The most distinctive residue of this site is an arginine on one of the target's helices, around which acidic side chains of the starting binder gather. The target is the UPF0310 protein BN000_01237 from Bacillales, or possibly one domain of it, and the binder is a helical miniprotein of 94 residues. All structures and binding effects described here are inferred by computation, not observed in experiments.

Target sequence: MNKRYWIGIVSEEHVRLGEKGGFAQLCHGKCAPLKKMKEGDGLIYYSTKTKYPDGYPLQSFTAIGTVKTGDVYRYEMSPEFIPYRIDIEYQPCQNVKYSSIKPMLKFPKEYDNIGLVFRRGQFEIKQEDFITIATAMGVTFHGMGIQI

Starting binder: SLEEKTVAFFQKNFDVDQANTVKDAFEETLAEGEDAFFDKLKKILLEYVDYLKENEDDEDEEIKEDRESLAAAIKFLKDNGLDDILDAVLERLQ

A model of the two together, with the target as the first chain:
């Protein structure tokens, strides 16, 4: 079974809420991005800013985990906002600035406009890039179920 | 230089990931001359136009910000005589 690996773009504040709650919420709570992800897939968060919309630049990978069951469900945050979520098993990690590991990554070289890729809210990466980022974040592969 | 002015413009008027993309293009083309930088800038902006057209019905605040950034870029291109890029951008928007 081929696992897929994803980058989600979420402010650090919202990353920490999802990390505490054991869930992911992407692209302002849309369903379609989450439905692409399946049980056992890897997810790394990239945070352009510490807080949206008024925070400070961060430009760092801020969380990492795996998709638990892959079930996408609605969660009522308020009567006016009932976003979709998916459950994630997060790993202890440290933030890593994108600029510090960019030279070791393949995906930035695959696009003429990498900044736009980050703007899309979610995109897929290859396992080798996932491993590179996970390693830089201090994650052990036993915790991620990844064979090297 | 016009390249440096352009990088500064993007740092002020675009999200940080987009601004870094332009800064990286400038640094990567330093040895290749100004034509190489502006060739890359043209590709960057045309992809940005395509992105906005794909999302023209999207009301997310980020998309609204991005539309404002493109409008500012069009003015910048006009004010600084970057006519080849300006013409390509306006044609792609049609």
């Amino acid at each position: 079974m081929n696992k897929r690996y994803w980058i989600g773009i979420v402010s650090e504040e919202h990353v920490r809420l999802g990390e505490k709650g054991g869930f992911a919420q992407l692209c302002h709570g849309k369903c379609a991005p989450l439905k692409k992800m399946k049980e056992g897939d890897g997810l790394i968060y990239y945070s352009t800013k510490t807080k949206y919309p008024d925070g400070y630049p961060l430009q760092s990978f801020t969380a990492i985990g795996t998709v638990k069951t892959g079930d996408v469900y609605r969660y009522e945050m308020s009567p006016e906002f009932i976003p979709y979520r998916i459950d994630i098993e997060y790993q202890p990690c440290q933030n890593v600035k994108y600029s510090s590991i960019k030279p070791m990554l393949k995906f930035p070289k695959e696009y003429d406009n990498i900044g736009l890729v980050f703007r899309r809210g979610q995109f897929e990466i290859k396992q080798e890039d996932f491993i590179t980022i996970a390693t830089a974040m201090g994650v052990t592969f036993h915790g991620m179920g990844i064979q090297i | 230089s016009l390249e440096e002015k352009t990088v500064a413009f993007f740092q002020k008027n675009f999200d940080v990931d987009q601004a870094n993309t332009v800064k990286d293009a400038f640094e990567e083309t330093l040895a290749e001359g100004e034509d190489a930088f502006f060739d890359k800038l043209k590709k960057i902006l045309l992809e940005y136009v395509d992105y906005l057209k794909e999302n023209e019905d999207d009301e997310d605040e980020e998309i609204k910000e991005d539309r404002e950034s493109l409008a500012a870029a069009i003015k910048f291109l006009k004010d600084n005589g970057l006519d080849d890029i300006l013409d390509a951008v306006l044609e792609r928007l049609q």

That arginine is Arg119. Near it lie the target's Asn113, Gly115, Leu116 and Phe118, along with Tyr46 and Gln59 on strands and Thr48 on a loop. The binder meets this surface with helices 2, 3 and 4 and adjoining loops. Each trial modifies the current lead, which at first is the starting design.

We begin with Glu65→Tyr in binder helix 4, where the glutamate forms a salt bridge with the target's Arg119. Once this variant is considered, binding is expected to stay level with the current lead. The tyrosine only grazes Arg119. The lost bridge may be dispensable because the binder's Asp15 and Asp66 also pair with that arginine. Glu65 stays.

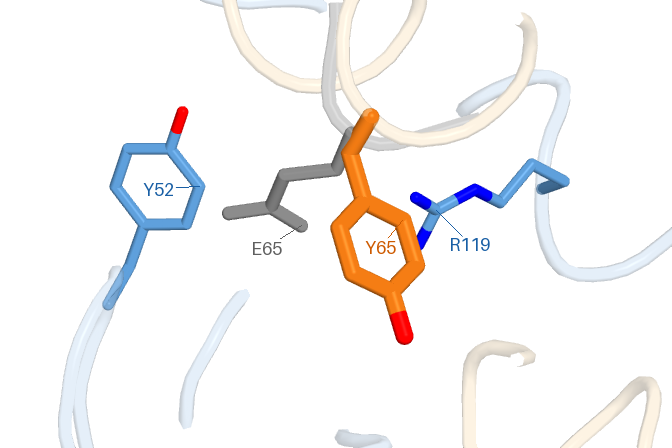
Glu65→Tyr beside the target's Tyr52 and Arg119, with the old side chain gray, the new one orange and target residues blue. Here and below, any dashes link polar atoms that lie close in one sampled model; the text counts only contacts that most of the models share.

The next trial, Asp24→Gly in helix 2, concerns a salt bridge to the target's Lys102. With glycine in place, the binder is predicted to underperform the current lead, so Asp24 stays. Glycine makes no lasting contact with the target. The missing charge pair is a likely cause, although glycine's flexibility may also destabilize the helix.

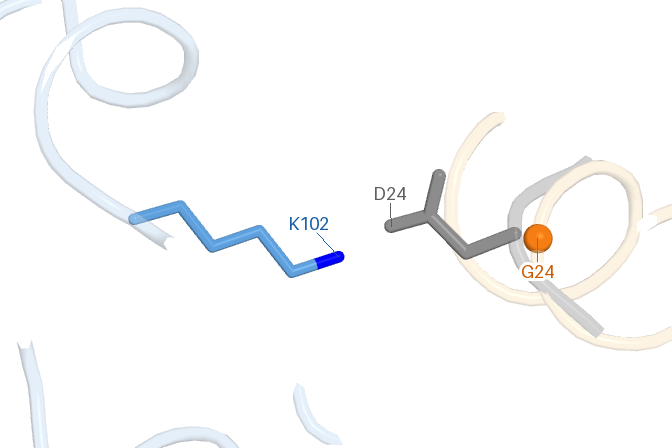
Asp24→Gly near the target's Lys102.

Glu61→Gln removes a charge from a helix 4 residue that just brushes the target's Tyr52. The predicted effect on binding is neutral, and the substitution is set aside. Glutamine touches Tyr52 just as lightly, suggesting that this charge contributes little to the interface.

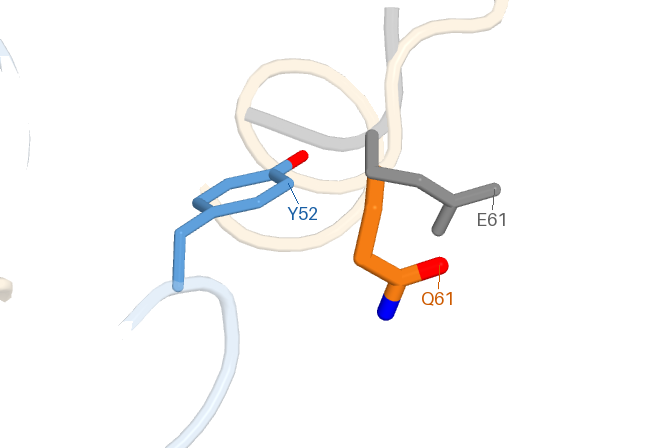
Glu61→Gln near the target's Tyr52.

Now consider Asp17→Glu + Tyr51→Leu. Asp17, in binder helix 2, hydrogen-bonds to the target's Tyr46 and Thr48 and rests against Phe118, while Tyr51, in helix 3, lies against the target's Leu116. Binding is expected to decrease relative to the current lead, and neither substitution is kept. Yet the glutamate preserves those contacts and also reaches Gly115, and the leucine still meets Leu116. Elsewhere, the binder's Glu62 loses touch with the target's Tyr52. A longer acid may fit less comfortably, or leucine may cover less surface than the ring did, but the trial cannot separate these possibilities.

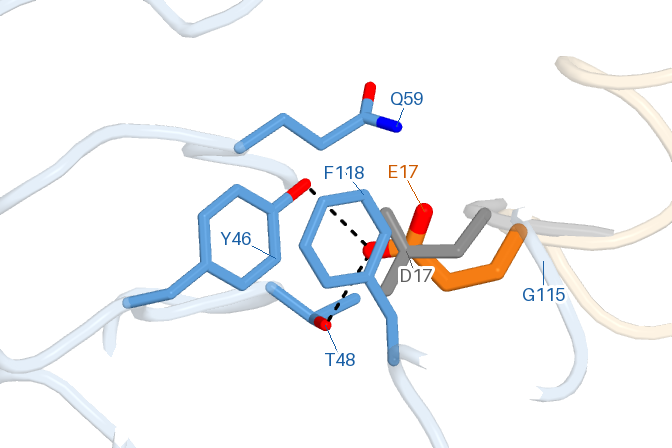
Asp17→Glu among the target's Tyr46, Thr48, Gln59, Gly115 and Phe118.

Asn20→Gln lengthens a helix 2 side chain that scarcely reaches the target's Gln59. With this substitution, the binder is predicted to outperform the current lead. The glutamine settles against Gln59, the binder's Asp17 gains a hydrogen bond to that same residue, and its Val16 now meets the target's Pro57. The extra methylene plausibly helps this end of the helix sit more snugly. This variant becomes the current lead.

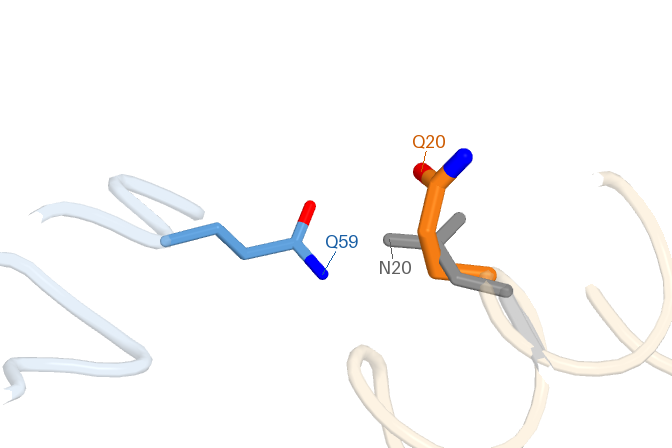
Asn20→Gln beside the target's Gln59.

Tyr48→Phe removes the hydroxyl from a helix 3 ring that leans on the target's Leu116. The computed effect on binding is neutral, and Tyr48 stays. Phenylalanine makes the same contact, so the ring appears sufficient for this nonpolar neighbor.

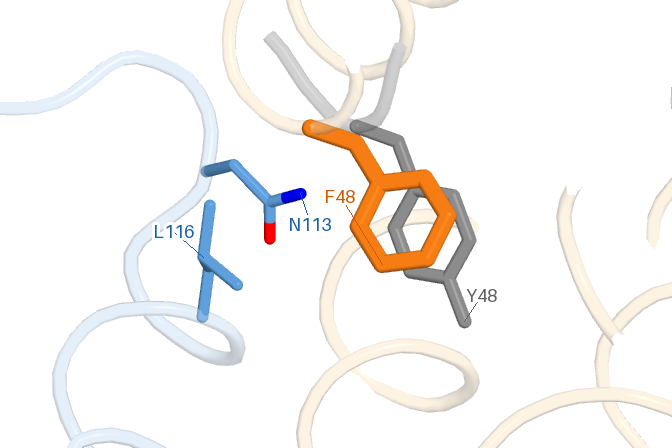
Tyr48→Phe near the target's Asn113 and Leu116.

In Asp15→Arg + Glu62→Ser, the binder's loop residue Asp15 starts out salt-bridged to the target's Arg119, while Glu62 in helix 4 only skims His28, Tyr52 and Arg119. Binding is expected to stay level with the current lead, and the pair is not adopted. The new arginine lies against Arg119, bringing like charges together, and the serine hydrogen-bonds to Arg119. We might have expected a penalty for repulsion. The serine may offset it, or solvent may screen it, but neither substitution is tested alone here.

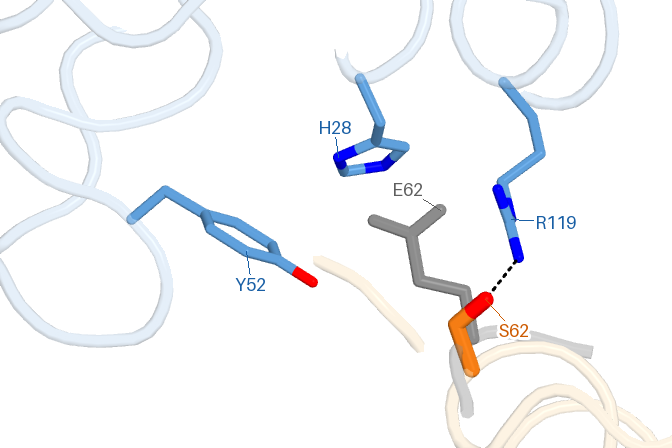
Glu62→Ser near the target's His28, Tyr52 and Arg119.

Val16→Pro + Gln18→Met alters the beginning of helix 2. Val16 touches the target's Thr48, Pro57 and Gln59, and Gln18 hydrogen-bonds to its Asn113. With both substitutions in place, the binder is predicted to surpass the current lead. Proline keeps the valine's neighbors, adds Lys49 and makes a backbone hydrogen bond to Gln59. Methionine trades the bond to Asn113 for contact with Gly115 and Leu116.

Proline is often comfortable in a helix's first turn, and methionine's flexible, nonpolar chain suits a leucine surface, so either could help. There are wider changes too: the binder's Glu54 and Asp58 form salt bridges with the target's Arg120 and Lys30, respectively, and Glu47 hydrogen-bonds to Asn113, while Gln20 draws back from Gln59. The credit belongs to the pair, and both are carried forward.

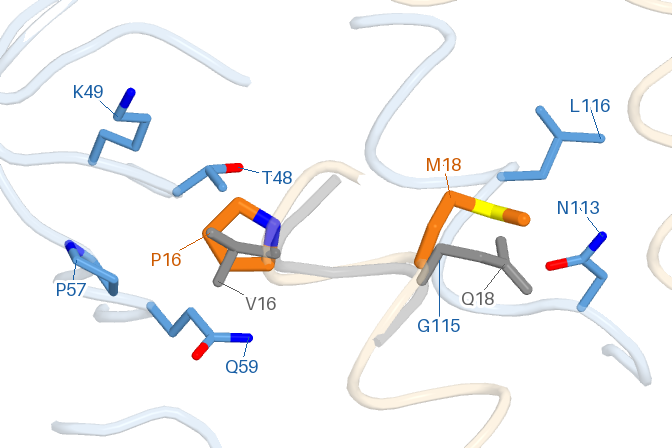
Val16→Pro + Gln18→Met with the target's Thr48, Lys49, Pro57, Gln59, Asn113, Gly115 and Leu116.

Glu47→Leu + Glu54→Met replaces the helix 3 acids that hydrogen-bond to the target's Asn113 and pair with its Arg120, respectively. The predicted effect on binding is unfavorable, so both glutamates stay. Leucine rests against Asp112 and Asn113 but cannot hydrogen-bond through its side chain, and methionine finds no steady partner. The binder's Met18 also loses Gly115 and Leu116. Nonpolar side chains seem poorly matched to these polar partners, though we cannot divide the loss between them.

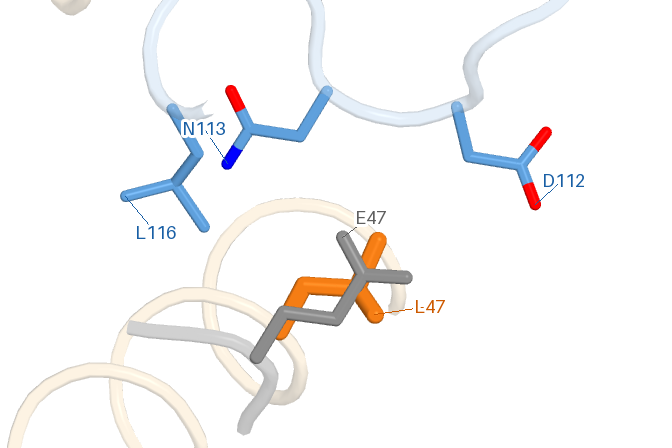
Glu47→Leu near the target's Asp112, Asn113 and Leu116.

Thr21→Ser + Ala31→Glu returns us to helix 2. Thr21 touches the target's Asn113 and hydrogen-bonds to the backbone of Gly115, whereas Ala31 has no consistent target contact. Once this variant is considered, binding is expected to hold level, and the current lead is unchanged. Serine keeps the bond to Gly115 and adds one to Asn113, although the binder's Glu47 loses its own bond to Asn113. Glu31 stays clear of the target. Retaining a small hydroxyl side chain at position 21 probably preserves what matters there.

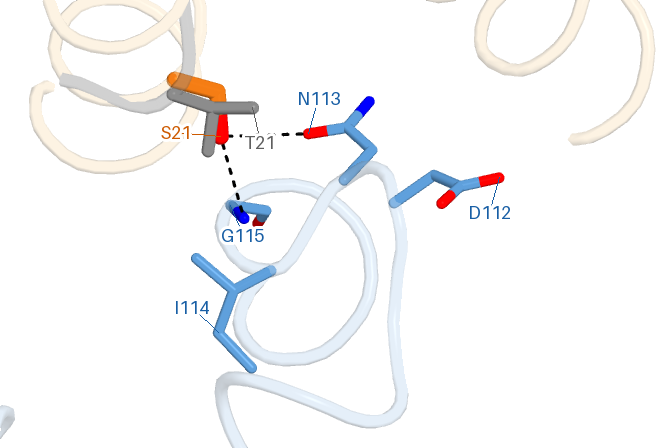
Thr21→Ser beside the target's Asp112, Asn113, Ile114 and Gly115.

Gln20→Asp revisits a helix 2 residue that by now makes only glancing contact with the target's Gln59. With aspartate in place, the binder is predicted to outperform the current lead. Asp20 hydrogen-bonds to Gln59, although Pro16 gives up its backbone bond to that residue. Farther away, the binder's Asp60 gains a hydrogen bond to the target's His28, and Asp66 sits closer against Arg119.

A carboxylate is a good acceptor for glutamine's amide, which may explain the gain. Length alone cannot, since the similarly short asparagine hardly reached Gln59 in the earlier setting. Asp20 joins Pro16 and Met18 in the current lead.

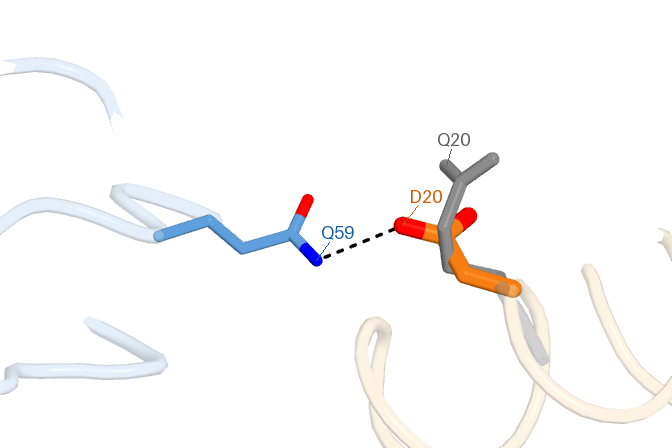
Gln20→Asp beside the target's Gln59.

Asp17→Phe changes the helix 2 residue that now hydrogen-bonds to the target's Tyr46, Thr48 and Gln59 while lying against Phe118. The computed effect on binding is strongly unfavorable, and Asp17 stays. The ring finds the target's Tyr46, Tyr98, Ile114 and Phe118, but the hydrogen bonds vanish and the whole binder shifts. Its Pro16 leaves Thr48 and Pro57, and its Asp15 no longer rests against Arg119. The aspartate's polar network appears to fix the binder's position in a way that new hydrophobic contacts cannot replace.

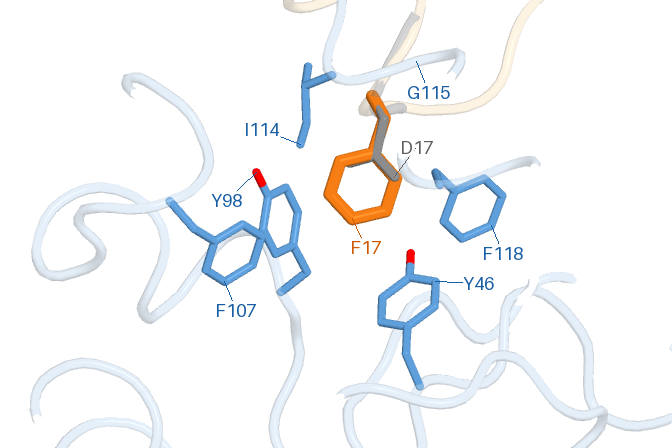
Asp17→Phe, with the old binder laid onto the new pose, among the target's Tyr46, Tyr98, Phe107, Ile114, Gly115 and Phe118.

Glu54→Leu changes, on its own, the helix 3 residue salt-bridged to the target's Arg120. Binding is expected to decrease relative to the current lead, so Glu54 stays. Like methionine before it, leucine makes no stable target contact, and the binder's Tyr51 also loses touch with Arg120. Both results suggest that the acid is useful here, perhaps partly by holding the arginine against the tyrosine.

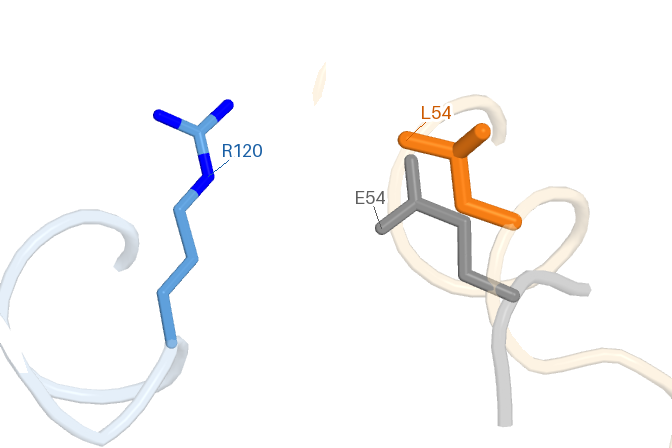
Glu54→Leu near the target's Arg120.

Glu62→Val changes a helix 4 residue that now lies against the target's His28 and Tyr52. With valine in place, the binder is predicted to match the current lead, which is retained. Valine keeps the Tyr52 contact, while the binder's Asp58 gains a hydrogen bond to His28. Together with the earlier serine variant, this suggests that position 62 does not need a charge.

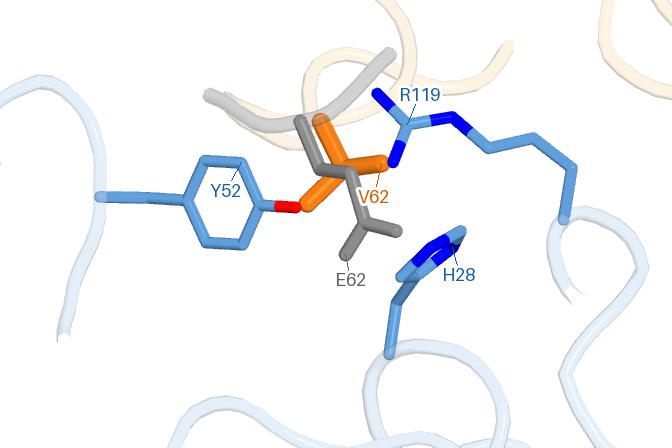
Glu62→Val near the target's His28, Tyr52 and Arg119.

Ile63→Leu moves the branch point of a helix 4 side chain that touches the target's His28. The predicted effect on binding is neutral, and Ile63 stays. Leucine makes only faint contact with His28, so close packing here seems to matter little.

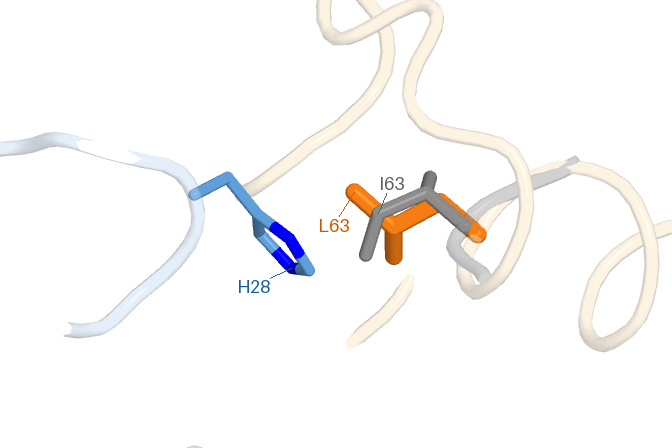
Ile63→Leu near the target's His28.

Met18→Phe places a ring at the helix 2 position that covers the target's Gly115 and Leu116. Once this variant is considered, binding is expected to fall below that of the current lead, and Met18 stays. Phenylalanine keeps Leu116 but loses Gly115. A rigid ring probably follows this surface less closely than a flexible chain does.

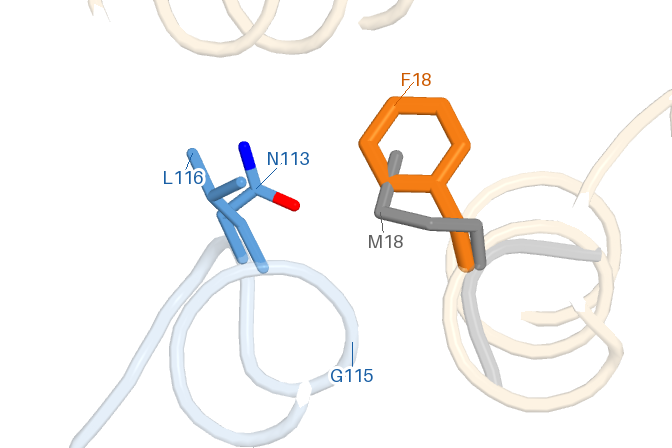
Met18→Phe near the target's Asn113, Gly115 and Leu116.

The best design overall therefore carries Val16→Pro + Gln18→Met + Asn20→Asp. It is predicted to bind far better than the starting design, and its interface is modelled with confidence.

Final binder: SLEEKTVAFFQKNFDPDMADTVKDAFEETLAEGEDAFFDKLKKILLEYVDYLKENEDDEDEEIKEDRESLAAAIKFLKDNGLDDILDAVLERLQ

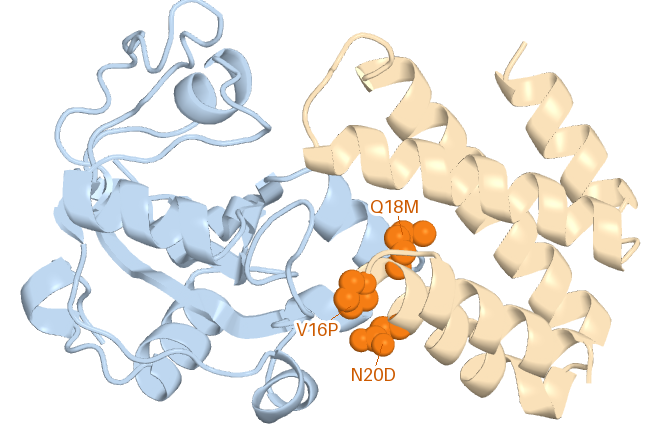
The final complex, with the target pale blue, the binder pale orange and side chains that differ from the start shown as orange spheres.

For this target, the predictions favor an interface centered on binder helix 2. Aspartate at position 17 engages the target's Tyr46, Thr48 and Gln59, and aspartate at 20 adds a bond to Gln59. Proline at 16 and methionine at 18 are favored as a pair, the first beside the target's Pro57 and the second over Gly115 and Leu116. A small hydroxyl side chain at 21 suits the Gly115 backbone.

Around this center, the predictions favor acids at binder positions 24 and 54, facing the target's Lys102 and Arg120. Aromatic residues at 48 and 51 and glutamate at 47 are reasonable to retain, though the evidence for 47 and 51 comes only from paired substitutions. Positions 61, 62, 63 and 65 tolerate the changes tried, and individual salt bridges to the conspicuous Arg119 appear negotiable. The choices to avoid are phenylalanine at 18, glycine at 24, nonpolar residues at 54 and, above all, a bulky nonpolar ring at 17.